A glutamate on one helix of the target sat where a binder loop met the surface, accepting hydrogen bonds from both the backbone and a side chain of that loop. The target was a cyclic-phosphate processing receiver domain-containing protein, or possibly one domain of it, and the binder was a 93-residue miniprotein. All structures and effects on binding were computed rather than measured, and may be mistaken.

Target sequence: MRIYLDDERTTPEGWTRAYWPDEVIKLLKAGGVEEISLDHDLGDDERGTGYDVVLWVEEAVALHGFVPPRMRVHSANSSAREKMEAGIRSIERLSAEKSKP

Starting binder sequence: GDAAEWPDVEIELLASGRYAFVRNLRTGKERPGRLFRDKDAEFAALAIRDPDGRYVALLIIPAKDLKKSRKRAKARPASPEELAEVRALLRAQ

Backbone model:
């Protein structure tokens, strides 16, 4: 399964749409997610942003050995994209460290 | 793990500020760690994990040494009281 977190853009063919971070997190917990693509701004920052997904995955990998999906960012907000991509790089490094014998 | 094996470390914070990579400058070993820090505290406790998920060392780190870029930190071993506090926090998870 490939998840597209966005409130406005057309969902790419073969992707599953999610509108809020908690929907993505629920699917991640259920398993079978191969890739996620995250927008940051979802129309209501108090309800959540794409950064919430990054923070949830970081904790899941760090504390519970969660195997993260491939993670990408499609936000046009350059500062939000930069912080989210930095978080994704750290998650990938965490995941690679745990998988080493 | 022995806290004495981790006196010279570089620390790199992760996105949430609650986890870090810890590099032992003497051995080159790098491990993930969990940070425990009260808001505005001068010091944080860093619990270093082994690959099996067991906490093998507890260090006390000046908050000023905690950055998202790799930075050498003036670490010290936790006191028995600090260790007990962190163990209680770990059980609450």
């Amino acid at each position: 399964m490939r998840i597209y977190l966005d409130d406005e853009r057309t969902t790419p063919e073969g992707w599953t749409r999610a509108y809020w971070p908690d929907e993505v997190i629920k699917l991640l917990k259920a398993g079978g997610v191969e890739e996620i693509s995250l927008d940051h701004d979802l129309g209501d920052d108090e309800r959540g942003t794409g950064y919430d997904v990054v923070l949830w995955v970081e904790e899941a990998v760090a504390l519970h050995g969660f195997v993260p999906p491939r993670m990408r960012v499609h936000s046009a907000n350059s500062s939000a994209r930069e912080k989210m991509e930095a978080g994704i790089r750290s998650i990938e490094r965490l995941s690679a460290e745990k998988s080493k014998p | 793990g022995d806290a004495a094996e981790w006196p010279d470390v570089e620390i790199e914070l992760l996105a949430s500020g609650r986890y870090a990579f810890v590099r032992n400058l003497r051995t080159g070993k790098e491990r993930p760690g969990r940070l425990f820090r009260d808001k505005d505290a001068e010091f944080a406790a860093l619990a270093i994990r082994d690959p099996d998920g067991r906490y093998v060392a507890l260090l006390i780190i000046p908050a000023k040494d905690l950055k998202k870029s790799r930075k050498r930190a003036k670490a010290r071993p936790a006191s028995p009281e600090e260790l007990a506090e962190v163990r209680a926090l770990l059980r609450a998870q």

That glutamate, target Glu58, shared its helix with Glu59, Ala62 and Leu63, while a second target helix presented Ser90, Arg93, Leu94, Glu97 and Lys98. Each trial made one mutation in the incumbent, the best binder so far, beginning with the starting design.

In trial 1, Phe21Arg was predicted to diminish binding greatly. On the binder's second strand, Phe21 had rested against target Arg93 and Leu94, and the variant could not be placed reliably. Arginine probably removed a nonpolar cover from the leucine while bringing two positive charges together.

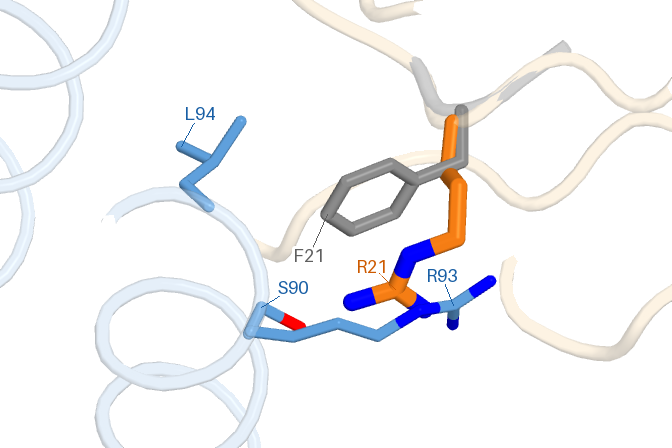
Phe21Arg, with the variant laid onto the earlier design's pose, showing the old side chain in gray, the new one in orange and target Ser90, Arg93 and Leu94 in blue. Here and below, any dashes link polar atoms that lie close in one sampled model; the discussion ignores those that don't recur across predictions.

Trial 2 introduced Ala15Pro, and predicted binding was much weaker. The loop backbone at binder Ala15 had formed a hydrogen bond with target Glu58. No dependable complex emerged, but proline lacks an amide hydrogen and presumably could not donate that bond.

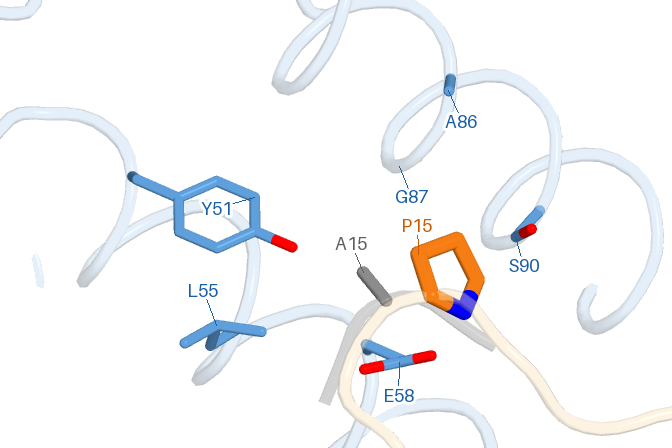
Ala15Pro with target Tyr51, Leu55, Glu58, Ala86, Gly87 and Ser90.

Gly53Ser, in trial 3, was expected to hurt. Binder Gly53 lay in a loop with no persistent target contact, and the variant's placement was uncertain, so the contacts did not explain the result.

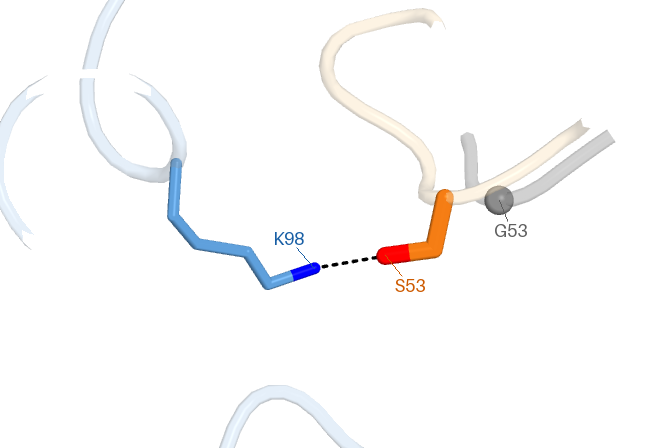
Gly53Ser with target Lys98.

With Arg31Asn in trial 4, predicted binding was weaker. Arg31, on the binder's third strand, had made a salt bridge with target Glu97. The new arrangement was unresolved, although a short, neutral asparagine would be unlikely to replace that ion pair.

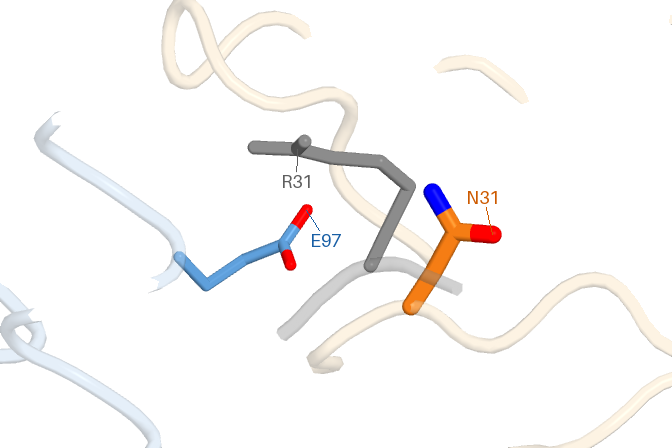
Arg31Asn with target Glu97.

Trial 5, Ser16His, was expected to hurt considerably. Binder Ser16 had hydrogen-bonded to target Glu58 through both its backbone and its hydroxyl. The variant had no well-defined binding mode, perhaps because an imidazole ring was too bulky to preserve this close pairing.

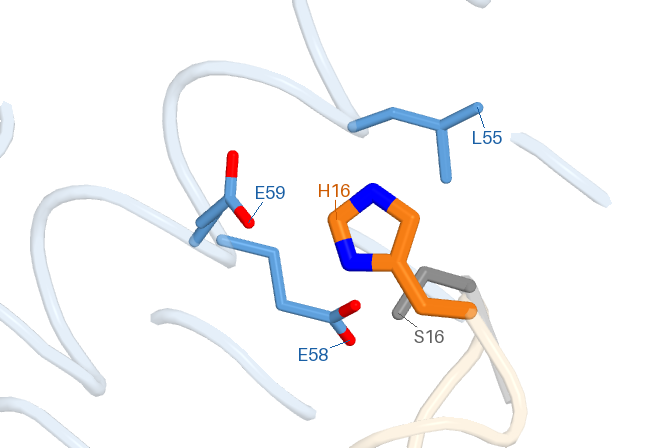
Ser16His with target Leu55, Glu58 and Glu59.

Leu14Asn followed in trial 6 and was predicted to diminish binding sharply. Binder Leu14 had lain against target Glu58, next to the loop's hydrogen bond donors. The asparagine's contacts could not be assigned, but its smaller, polar side chain may have lost a fit that steadied the loop.

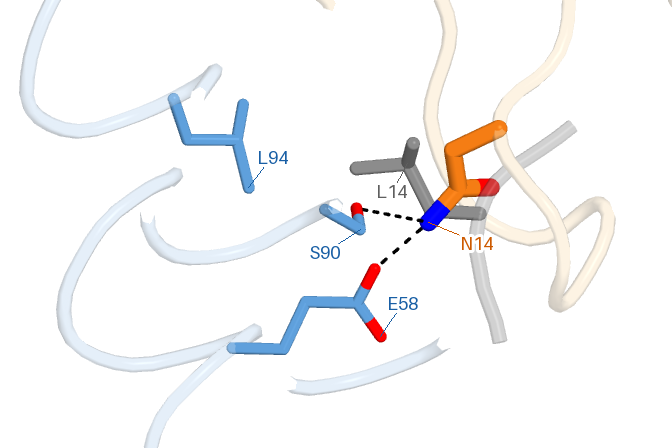
Leu14Asn with target Glu58, Ser90 and Leu94.

In trial 7, Arg31Met gave weaker predicted binding. Methionine retained much of arginine's length but none of the charge that had paired with target Glu97. Although the complex was not modelled with confidence, the result suggested that reach alone was insufficient.

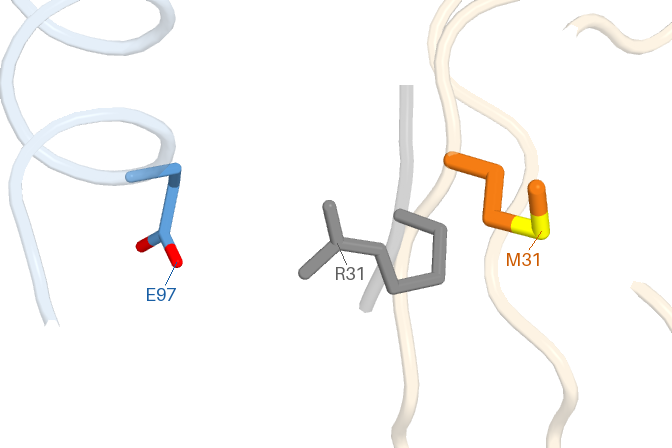
Arg31Met with target Glu97.

Trial 8 tested Glu12Pro, which was expected to hurt severely. Glu12, on the binder's first strand, had formed a salt bridge with target Arg93, and the variant found no clear position. Proline removed the negative charge and may also have distorted the strand.

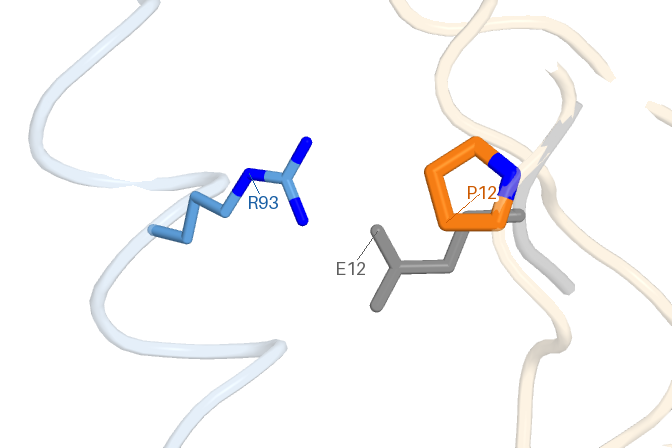
Glu12Pro, with the variant laid onto the earlier design's pose, and target Arg93.

After Arg18Ile in trial 9, predicted binding was far weaker. Binder Arg18, a loop residue, had only grazed target Glu59, and no trustworthy contacts were available for isoleucine. So slight a contact hardly explained the loss, though the arginine may have supplied longer-range attraction to this acidic helix.

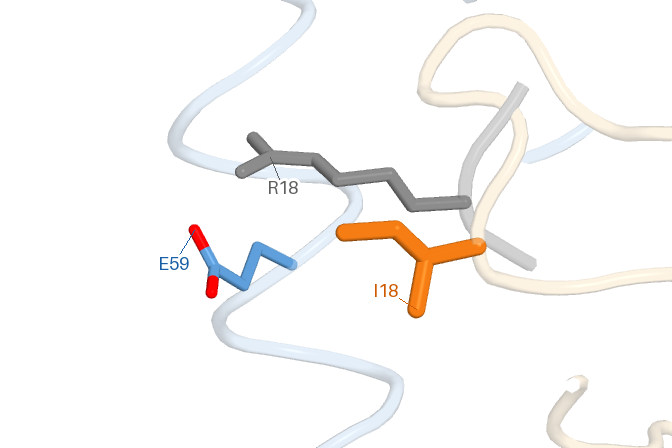
Arg18Ile with target Glu59.

Phe21Asn, the mutation in trial 10, was predicted to diminish binding substantially. The binder gave up the ring that had covered target Arg93 and Leu94, and its orientation became uncertain. Since a neutral replacement had now fared poorly too, lost nonpolar packing seemed a more general explanation than charge repulsion.

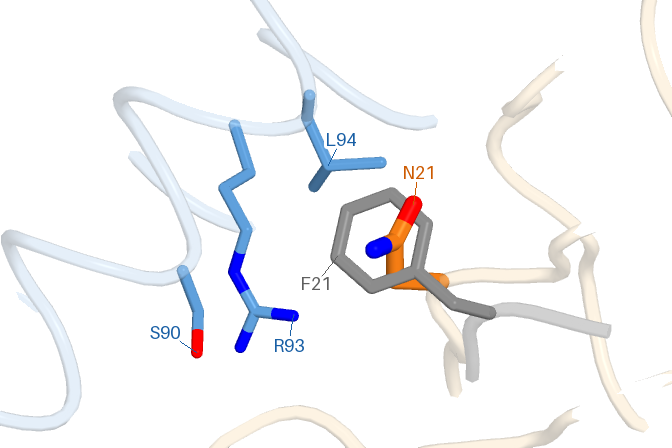
Phe21Asn with target Ser90, Arg93 and Leu94.

In trial 11, Arg49Val was expected to hurt. From the binder's fourth strand, Arg49 had hydrogen-bonded to the backbone of target Ala62 and Leu63 and leaned on Leu63, despite the like charge of target Lys98 nearby. The variant could not be positioned securely. A valine side chain cannot make those bonds, a cost that apparently outweighed any relief from repulsion.

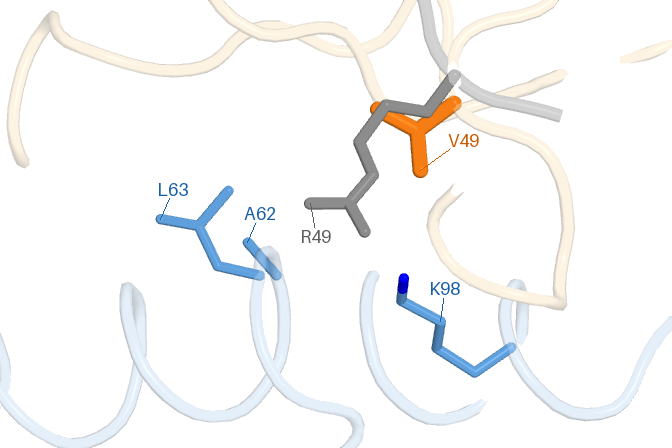
Arg49Val with target Ala62, Leu63 and Lys98.

Trial 12 made Arg31Lys, and predicted binding was weaker. Lysine kept the positive charge, but the model was too uncertain to show whether the bridge to target Glu97 survived. Together with the asparagine and methionine results, this pointed to a preference for arginine's broad guanidinium group, which can engage both oxygens of a carboxylate.

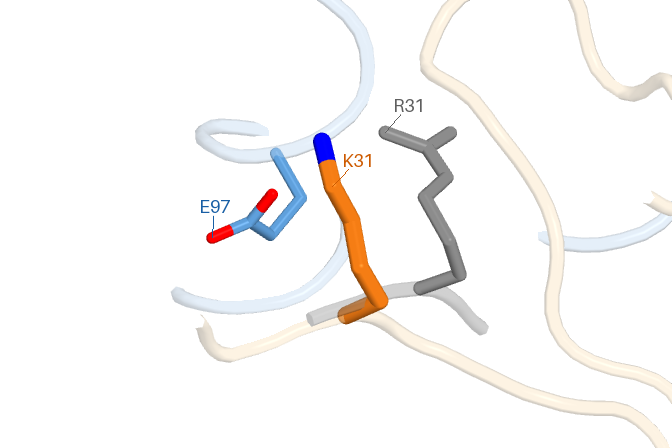
Arg31Lys with target Glu97.

In trial 13, Arg34Gln was predicted to boost binding greatly, and the variant replaced the starting design as the incumbent. Arg34, on the binder's third strand, had pressed against target Leu63, whereas glutamine only brushed it. Elsewhere, a close approach between the negative charges of binder Glu30 and target Glu97 disappeared. Reduced repulsion may have contributed, as may removal of a charge beside a nonpolar residue, but these modest changes did not fully account for so large a gain.

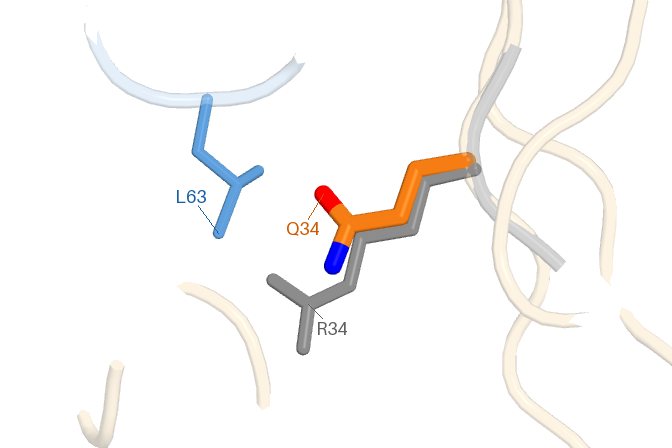
Arg34Gln with target Leu63.

Trial 14 applied Gly53Ser to the incumbent carrying Gln34, and predicted binding was much weaker. Neither glycine nor serine touched the target consistently, but binder Glu30 again came close to target Glu97. The effect was presumably indirect, since glycine permits loop conformations that are costly for other residues.

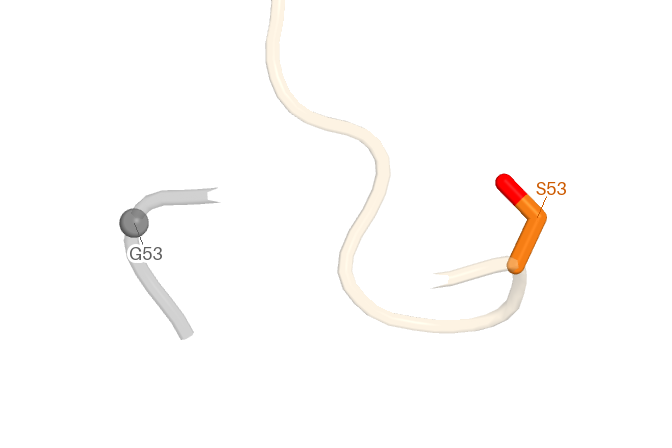
Gly53Ser, with the old binder laid onto the new pose and no target residue near enough to be drawn.

Phe21Arg, made in the same incumbent in trial 15, was expected to hurt badly. The binder's ring had been seated against target Ser90, Arg93 and Leu94, and with arginine no convincing complex was obtained. The apparent need for a nonpolar group here had persisted after Arg34Gln.

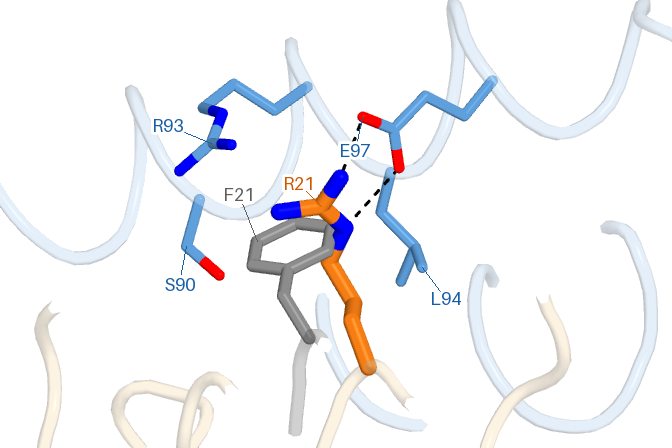
Phe21Arg with target Ser90, Arg93, Leu94 and Glu97.

In trial 16, Leu14Phe was predicted to diminish binding steeply. Phenylalanine kept the contact with target Glu58 and also reached target Leu94, while binder Arg49 no longer lay close to target Lys98. However, binder Ser16 lost its backbone hydrogen bond to target Glu58. The larger ring may have displaced the loop, which, taken with Leu14Asn, suggested that both size and nonpolar character mattered.

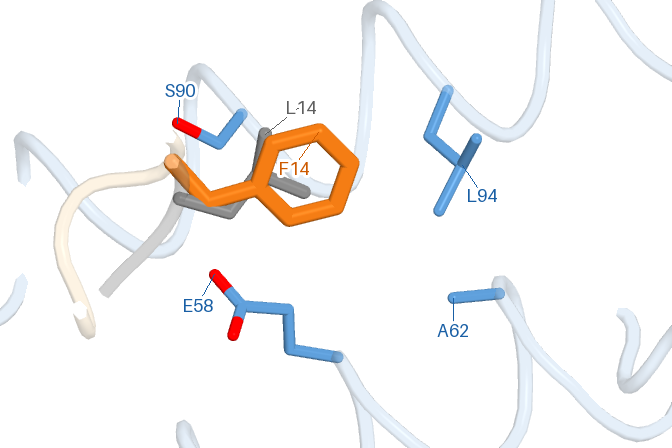
Leu14Phe with target Glu58, Ala62, Ser90 and Leu94.

With Glu12Trp in trial 17, predicted binding was far weaker. The mutation removed the salt bridge to target Arg93 and left the binder's placement in doubt. Tryptophan can stack against arginine, but this result and that of Glu12Pro were both consistent with a need for the carboxylate.

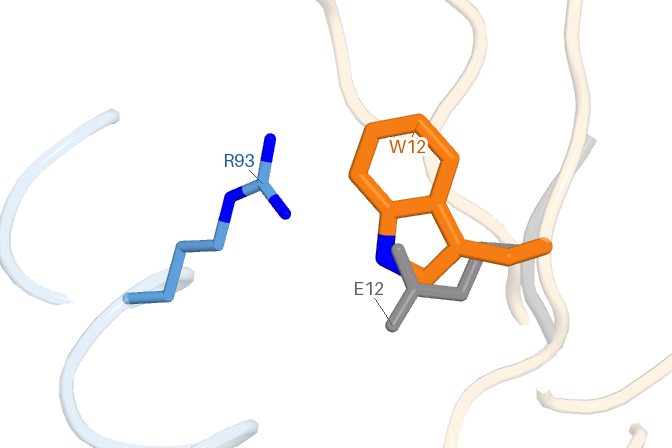
Glu12Trp with target Arg93.

Tyr19Phe, in trial 18, was expected to help and was carried forward. On the binder's second strand, the ring still lay across target Glu58, Glu59, Ala62 and Leu63, although the hydrogen bond to Glu59 was gone. New packing appeared between binder Leu14 and target Ser90, and between binder Pro32 and target Glu97. The tyrosine's bond may not have repaid the cost of taking its hydroxyl out of water, or removing the group may have let the surfaces settle closer.

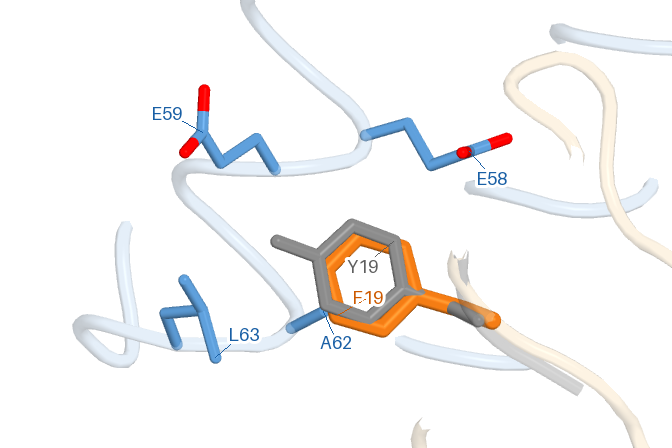
Tyr19Phe with target Glu58, Glu59, Ala62 and Leu63.

The best design overall combined Tyr19Phe and Arg34Gln. Its predicted binding was much stronger than that of the starting design, and its interface was modelled with confidence.

Final binder sequence: GDAAEWPDVEIELLASGRFAFVRNLRTGKERPGQLFRDKDAEFAALAIRDPDGRYVALLIIPAKDLKKSRKRAKARPASPEELAEVRALLRAQ

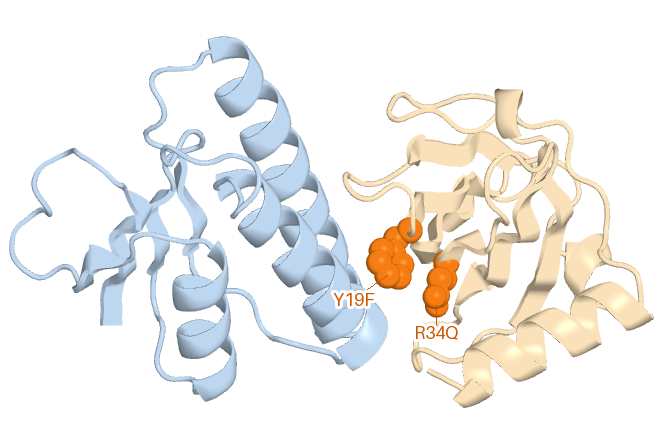
The whole final complex, with the target in pale blue, the binder in pale orange and the side chains from Tyr19Phe and Arg34Gln as orange spheres.

The predictions favored a binder that held target Glu58 with a closely fitted loop: leucine at position 14, a free backbone amide at position 15 and a small hydroxyl-bearing residue at position 16. They also favored an aromatic ring on each target helix, with binder Phe19 over the stretch from Glu58 to Leu63 and binder Phe21 over Ser90, Arg93 and Leu94. Complementary charges surrounded this core in the final model, where binder Glu12 and the untested Glu30 paired with target Arg93, binder Arg31 with target Glu97, and binder Arg18 with target Glu59. Binder Arg49 added a hydrogen bond to the backbone of target Ala62.

Within the binder, the predictions preferred neutral glutamine to arginine at position 34, phenylalanine to tyrosine at position 19, and glycine to serine at position 53 despite its lack of a steady contact. They argued against proline or added bulk in the loop at positions 14 to 16, polar replacements for Leu14 or Phe21, and giving up the side chains of Glu12, Arg18, Arg31 or Arg49, even by an exchange as conservative as Arg31Lys.